# Fitting a minibinder to a helix and loop of a bacterial phosphate-binding protein

How can a small protein grip a surface where nonpolar, polar and positively charged side chains sit side by side? It has to cover the nonpolar atoms while finding partners for any polar groups it takes out of water. A helix and adjoining loop of a bacterial phosphate-binding protein pose this problem for a 67-residue minibinder.

Target sequence: MKTVVKSLLTAGLGFALVGSAFADNITVKGSDTLVVLAQKWAEAYMAKSPTTKIQVTGGGTGTGFAALQNKSTDLCNASRKIKSAEQANCIKAFGKRPTEYKVCLDGLSVYVSADNPVKELTVAQVADIFSGKTKNWKQVGGLDAPITVYSRENSSGTYEFFKEHVLQGKDFAASAQTMPGTASVLQAVAKDKHGIGYGGAAYGAGAKHLAIKKDDTTAAIEPTEENVVKGLYPIWRYLFVYVNPALDKGDIAKYLTWLRGDEGQKIVKDVGYFPLPKTLRD

Starting binder sequence: MEITDTEIQIMLAIIEGAERAGIDLDDDEFDAMIDYLAARRAAGRTSLFPSPEDALQDFLRFLRSRQ

Backbone model:
Amino acid sequence: MKTVVKSLLTAGLGFALVGSAFADNITVKGSDTLVVLAQKWAEAYMAKSPTTKIQVTGGGTGTGFAALQNKSTDLCNASRKIKSAEQANCIKAFGKRPTEYKVCLDGLSVYVSADNPVKELTVAQVADIFSGKTKNWKQVGGLDAPITVYSRENSSGTYEFFKEHVLQGKDFAASAQTMPGTASVLQAVAKDKHGIGYGGAAYGAGAKHLAIKKDDTTAAIEPTEENVVKGLYPIWRYLFVYVNPALDKGDIAKYLTWLRGDEGQKIVKDVGYFPLPKTLRD
Amino acid sequence: MEITDTEIQIMLAIIEGAERAGIDLDDDEFDAMIDYLAARRAAGRTSLFPSPEDALQDFLRFLRSRQ
């Protein structure tokens, strides 16, 4: 939504001066994975450019793309790549594919309570737990206790990434408890010694990360910056911002450039995600 | 360039046809669908296809004709 235009008419000696003052608005909507990062980016940028207003809301990656195609947001934060149908709908709305910017890396982490003795799982064991094939922690070397699975809603890009890349398209367990945001998943896991959840690396306070093995023959790998950037951690991804290319100019382009620059990338690191290597920072 | 509702339906049919055939359309091929729709409009070809497979095949013929 849209620029407010105020015109000031100054009467002079046969000269009319028309001036306008705007508060430039940049709206950002989408992935809950990026919402805390995006809010900190917005706060830091607005401190340096006080005439710019940046409004950040979550709701999930799919919601962000719906808002992009409906022209109700300028920027869509995404924790997965745009789908072909979403691209087609954007082309219908504004005549071109949205521009995709990689903005950081994430080691998509699997969390349990600090009180859970399990320290590592293979990708296959994670898939079996979240699909409901494995229902008791003793089946994976833990205590004799039922597993409570915490998950996200279907508009979550994290949900869709996890389903596609970890569950290989299989459904989540029918008993999985759907949470309205990544912070809610981690809060639930932190308070439930038999719980398991997933979420972006930046959300880890109060819960324990599992080390992940690609399979039974490989070492368990922690979701550290080094392991993610080197491609060693098995469940990693880029995080993205999408924009209508017709809007990718002026203040929006300056903001997108700043996000991917040194100041924006320091904030990425400070919140617990992983900065883009300089070779990817066009 | 304004894409009509019919043209969006043709695009979605091509995507579905590619998916059924196990073909991943890369960025260049996706961009070429925009050129394809423009060429169809210029030729007065505005009809939907009977199937996603027919839509895909017509698009693939377009790609080959550009070489």

All structures and effects of sequence changes here are computed predictions, not measurements. Each design is compared with the parent sequence, meaning the best one so far.

## The binder's first two helices

Up, down or flat: where does predicted binding go after Asp27→Asn and Phe30→Ile in helix 2? Flat. The changes remove a negative charge and trade an aromatic ring for a branched side chain. Neither this design nor the starting binder settles into a reliable position on the target, and the starting binder remains the parent sequence.

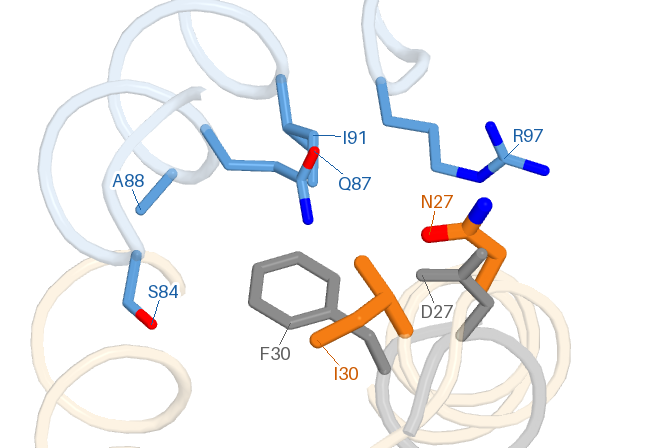
Asp27→Asn and Phe30→Ile, with old side chains in gray, new ones in orange, and target Ser84, Gln87, Ala88, Ile91 and Arg97 in blue. Only one of the repeated predictions is pictured each time, with dashes for its possible hydrogen bonds; some don't hold up in repeat predictions, and the text doesn't count them.

Imagine a design that differs from the parent sequence only by Ile8→Asp in helix 1. How does its affinity compare? It is predicted to be lower. Aspartate offers less nonpolar surface and is a poor helix former, either of which might matter, but there are no dependable contacts to check.

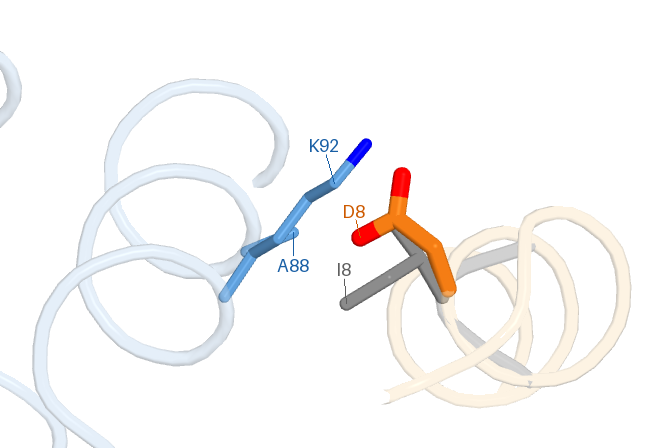
Ile8→Asp near target Ala88 and Lys92, with the old binder laid onto the new pose.

Keep, cut or indifferent: Leu12→Asp in helix 1 with Ile34→Trp in helix 2? Cut, since modelled binding worsens. One change adds charge and the other bulk. With the binder's placement uncertain, the cost cannot be assigned to either.

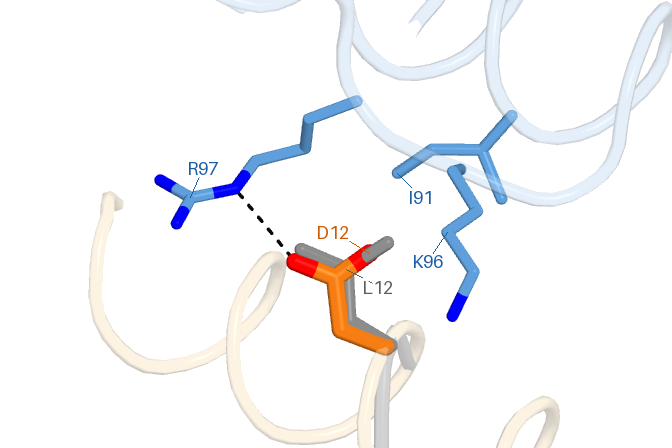
Leu12→Asp with target Ile91, Lys96 and Arg97, the old binder overlaid on the new pose.

How does Ile34→Thr alone change affinity? It probably lowers it, according to the prediction. Threonine keeps isoleucine's branching but is smaller and more polar. Position 34 may need its nonpolar surface, although neither version docks clearly enough to show why.

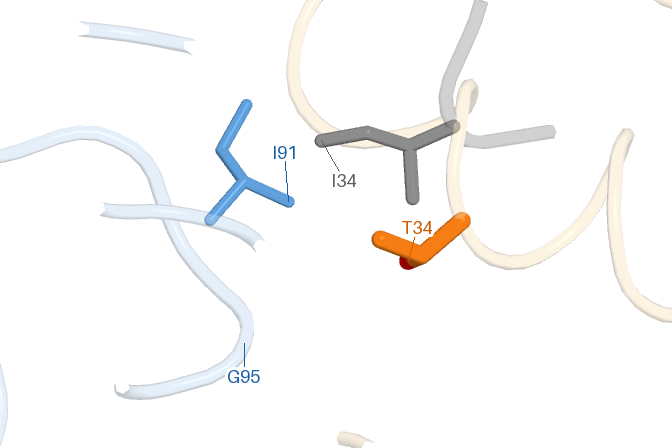
Ile34→Thr beside target Ile91 and Gly95.

True or false: Leu12→Gln with Phe30→His changes binding very little. False, as predicted binding deteriorates. Each helix loses a hydrophobic side chain to a more polar one, which could weaken the fold or the interface. The uncertain poses cannot tell these apart.

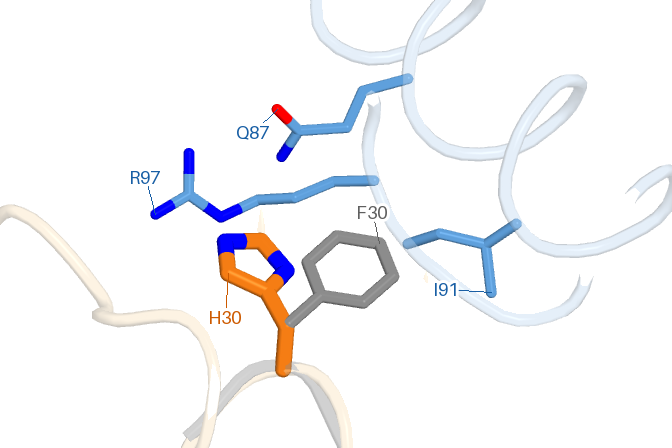
Phe30→His near target Gln87, Ile91 and Arg97, with the old binder superimposed on the new pose.

Is Leu12→Tyr with Phe30→Thr a gain, a loss or neutral? A predicted loss. Helix 1 acquires an aromatic ring while helix 2 gives one up, and the binder still has no settled contacts to explain the result.

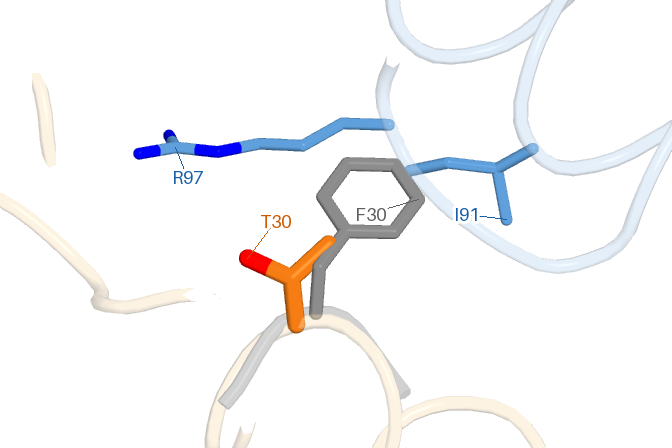
Phe30→Thr near target Ile91 and Arg97, with the old binder laid onto the new pose.

Does binding go up, go down or stay flat after Ile15→Met in helix 1? It stays flat in the prediction. Both side chains are nonpolar and similar in size, which may make them interchangeable here. The pose remains unresolved, and the parent sequence keeps isoleucine.

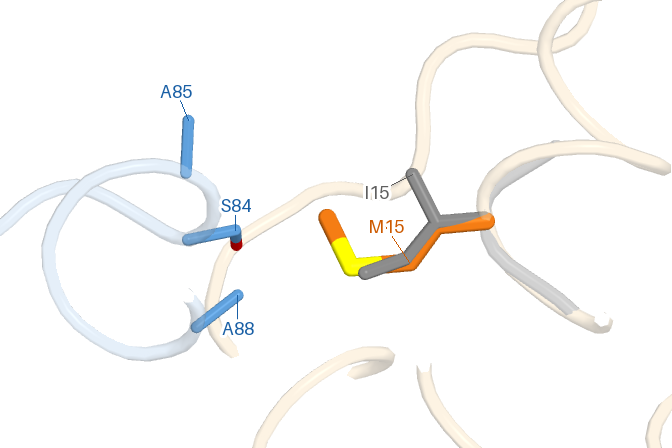
Ile15→Met near target Ser84, Ala85 and Ala88, the old binder overlaid on the new pose.

Suppose the only change is Met11→Trp, a turn earlier in helix 1. How does affinity compare with that of the parent sequence? It is expected to be lower. A rigid double ring may not fit where a flexible chain does, though no trustworthy pose confirms a clash.

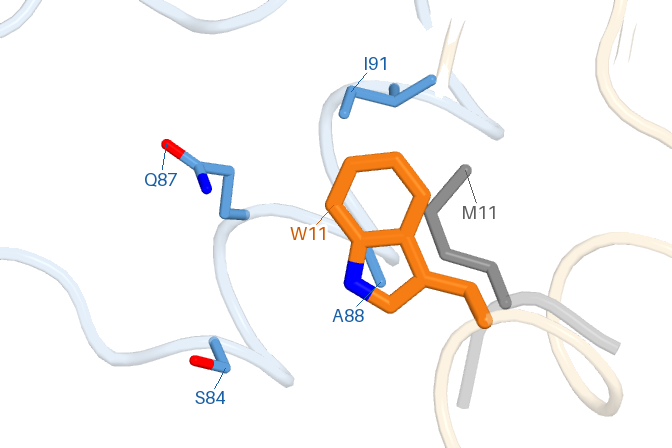
Met11→Trp with target Ser84, Gln87, Ala88 and Ile91.

## Helix 2 and the region around target Arg97

What is the call on Asp27→Glu with Asp31→Asn: keep, cut or indifferent? Cut, because computed binding worsens. One acidic side chain on helix 2 lengthens and another becomes neutral. Losing negative charge could be costly near a basic target loop, but the placement is too doubtful to establish this.

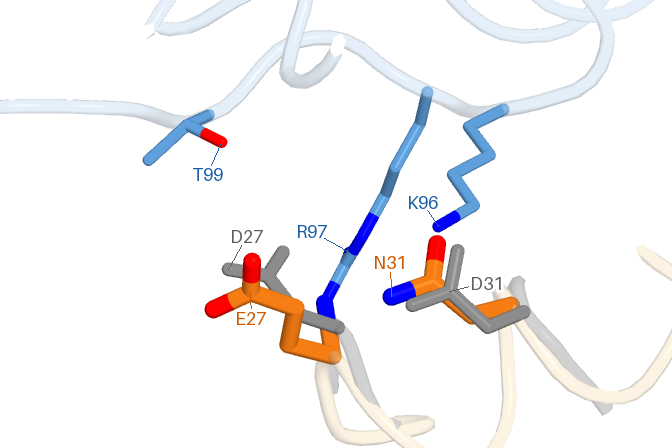
Asp27→Glu and Asp31→Asn near target Lys96, Arg97 and Thr99, with the old binder laid onto the new pose.

How do Asp27→Asn and Phe30→Trp together change affinity? They are predicted to raise it, and this design becomes the parent sequence. The binder now takes a well-defined position. Its Trp30 lies against Ser84, Gln87, Ala88 and Ile91 of the target helix and Arg97 of the loop, while its Asn27 also rests against Arg97.

The earlier design with Asn27 and Ile30 brings no gain, so tryptophan makes the difference between those two designs. Its broad ring plausibly bridges helix and loop. Whether Asn27 also helps is unresolved.

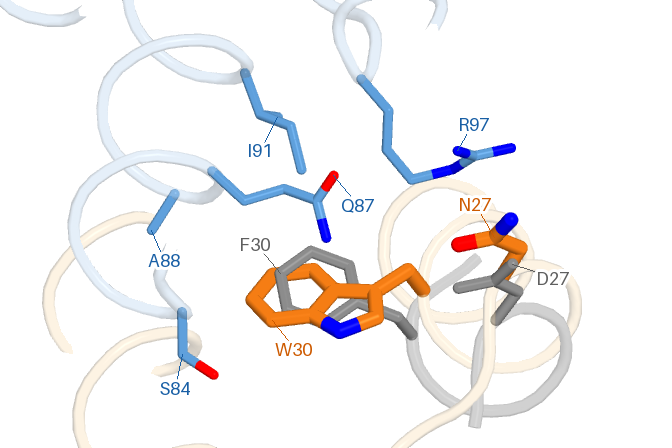
Asp27→Asn and Phe30→Trp with target Ser84, Gln87, Ala88, Ile91 and Arg97.

True or false: Trp30→Met has very little effect on this parent sequence. False, since modelled binding deteriorates. Without the ring spanning target Ile91 and Arg97, the pose becomes uncertain again. Slender, flexible methionine seems unable to anchor this version of the binder, so Trp30 stays.

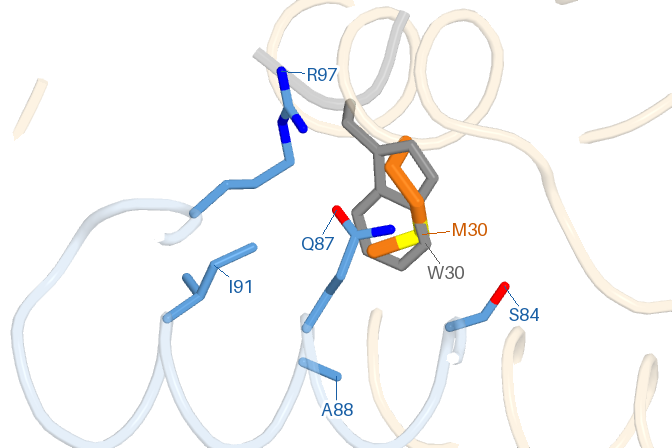
Trp30→Met with target Ser84, Gln87, Ala88, Ile91 and Arg97.

Gain, loss or neutral: Leu12→Lys with Asp31→Gln? A large predicted loss. In the parent sequence, Asp31 forms a salt bridge with target Arg97, while Leu12 only grazes target Ala88. The new design has no reliable pose. Removing the salt bridge is a plausible cause, but both changes make the binder more positive near a basic site, and neither is tested alone.

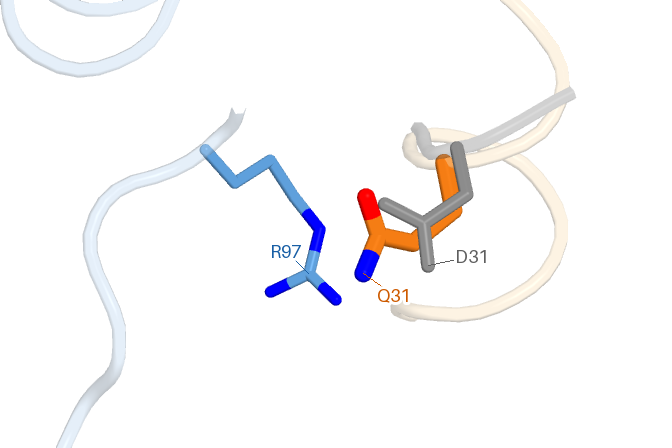
Asp31→Gln beside target Arg97, with the variant laid onto the earlier design's pose.

## Outlying positions and the region around target Lys92

Up, down or flat: binding after Gly17→Ala in helix 1 and Arg66→Gln in helix 3? Up, by prediction, and both changes are carried forward. Neither position touches the target consistently before or after, so contacts do not explain the gain. Alanine generally stabilizes a helix better than glycine, but the lost positive charge could matter too.

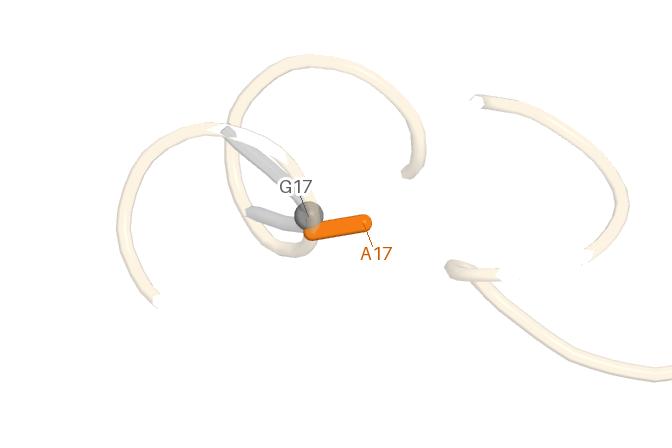
Gly17→Ala, with no target residue close enough to be drawn.

Imagine the parent sequence with only Ile8→Gln and Asn27→His changed. How does its affinity compare? It is predicted to be lower. Binder Gln8 retains isoleucine's packing against target Lys92 and adds a hydrogen bond to target Asn89. Binder Ile3 gains packing and a backbone hydrogen bond with Lys92, and His27 still leans on target Arg97. These contacts do not account for the decline, a reminder that added hydrogen bonds need not improve a design.

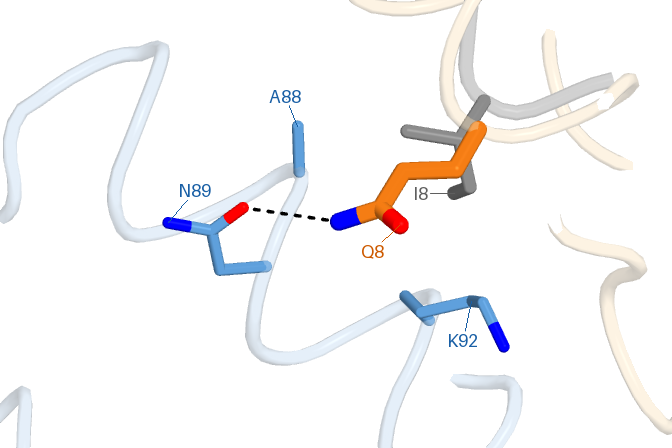
Ile8→Gln with target Ala88, Asn89 and Lys92.

Keep, cut or indifferent: Ile8→His alone? Keep, because predicted binding improves greatly, and His8 joins the parent sequence. Where isoleucine meets only target Lys92, histidine packs against both Ala88 and Lys92 and hydrogen-bonds to Asn89. Binder Ile3 again gains its packing and backbone hydrogen bond with Lys92.

Histidine may suit this spot because it combines a flat packing surface with polar nitrogens. Glutamine also reaches Asn89, but that design changes position 27 as well, so the two residues cannot be compared cleanly.

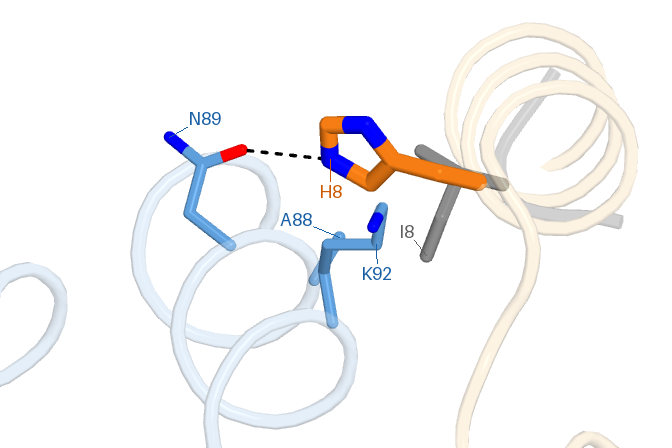
Ile8→His with target Ala88, Asn89 and Lys92.

## The interface centre and the binder's periphery

How does Trp30→Met, paired with Leu63→Val in helix 3, change affinity? The prediction leaves it about the same, and the parent sequence stands. Met30 touches target Ser84, Gln87 and Arg97 but lacks tryptophan's contacts with Ala88 and Ile91. Position 63 makes no lasting target contact in either form.

Nearby, binder Asn27 trades its hydrogen bond with target Arg97 for one with Gln87, while binder Leu12 and Asp31 gain packing on target Ala85 and Arg97, respectively. These adjustments, perhaps with His8 holding the pose, may explain why methionine is now tolerated. A contribution from Val63 cannot be excluded.

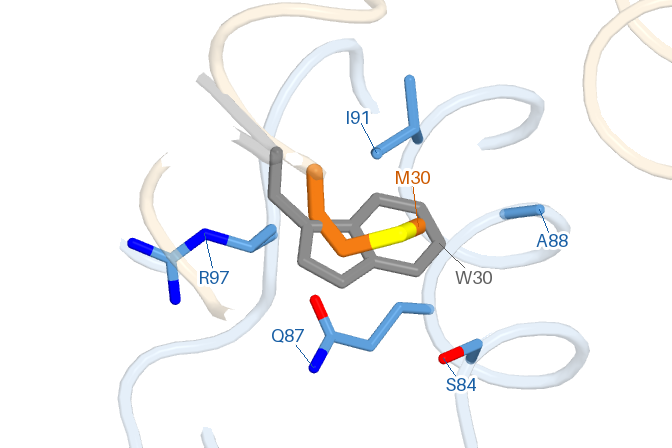
Trp30→Met near target Ser84, Gln87, Ala88, Ile91 and Arg97.

True or false: the binder loop changes Arg45→Glu and Ser51→Thr alter binding very little. True, as modelled, and neither is carried forward. Neither position engages the target steadily before or after, which may be why even a charge reversal has so little effect.

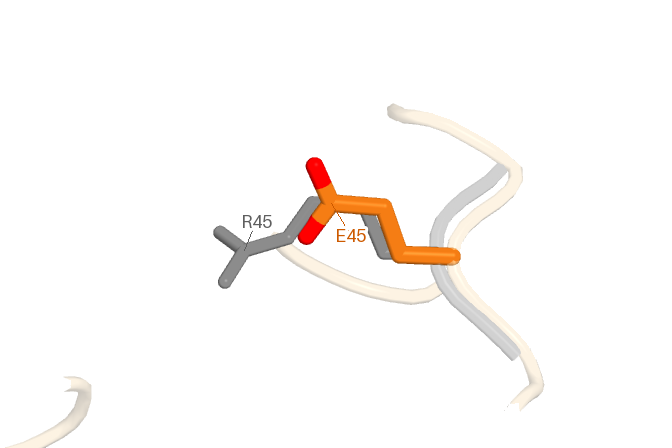
Arg45→Glu, with no target residue near enough to be drawn.

## The whole interface

The best design carries Ile8→His, Gly17→Ala, Asp27→Asn, Phe30→Trp and Arg66→Gln. It has a confidently modelled interface and is predicted to bind far better than the starting binder.

Final binder sequence: MEITDTEHQIMLAIIEAAERAGIDLDNDEWDAMIDYLAARRAAGRTSLFPSPEDALQDFLRFLRSQQ

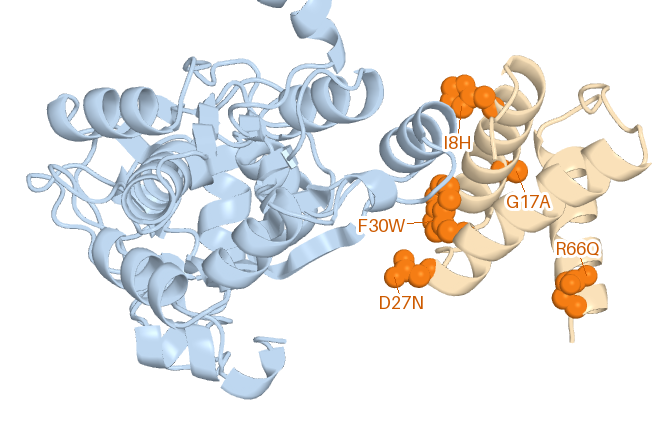
The final complex, with the target in pale blue, the binder in pale orange and side chains that differ from the start as orange spheres.

What does this target want from a binder? The predictions favor a small ring that can hydrogen-bond at binder position 8, where histidine meets target Ala88, Asn89 and Lys92. They also favor a broad, largely nonpolar side chain at position 30, where tryptophan spans the target's helix and Arg97. Methionine matches it only in a later design that includes His8.

Around these positions, binder Ile3, Met11 and Ile34 cover target Ile91, and binder Ile15 rests on target Ser84. Acidic Asp5 and Asp31 pair with the target's Lys92 and Arg97, respectively, supported by hydrogen bonds from the Ile3 backbone and Asn27. Positions 3 and 5 are never varied, so their roles rest on the modelled structure alone.

The predictions argue against aspartate at 8, tryptophan at 11 and threonine at 34, at least in the starting sequence. They also disfavor every design that neutralizes Asp31 or makes Leu12 more polar, although those changes always come paired with another.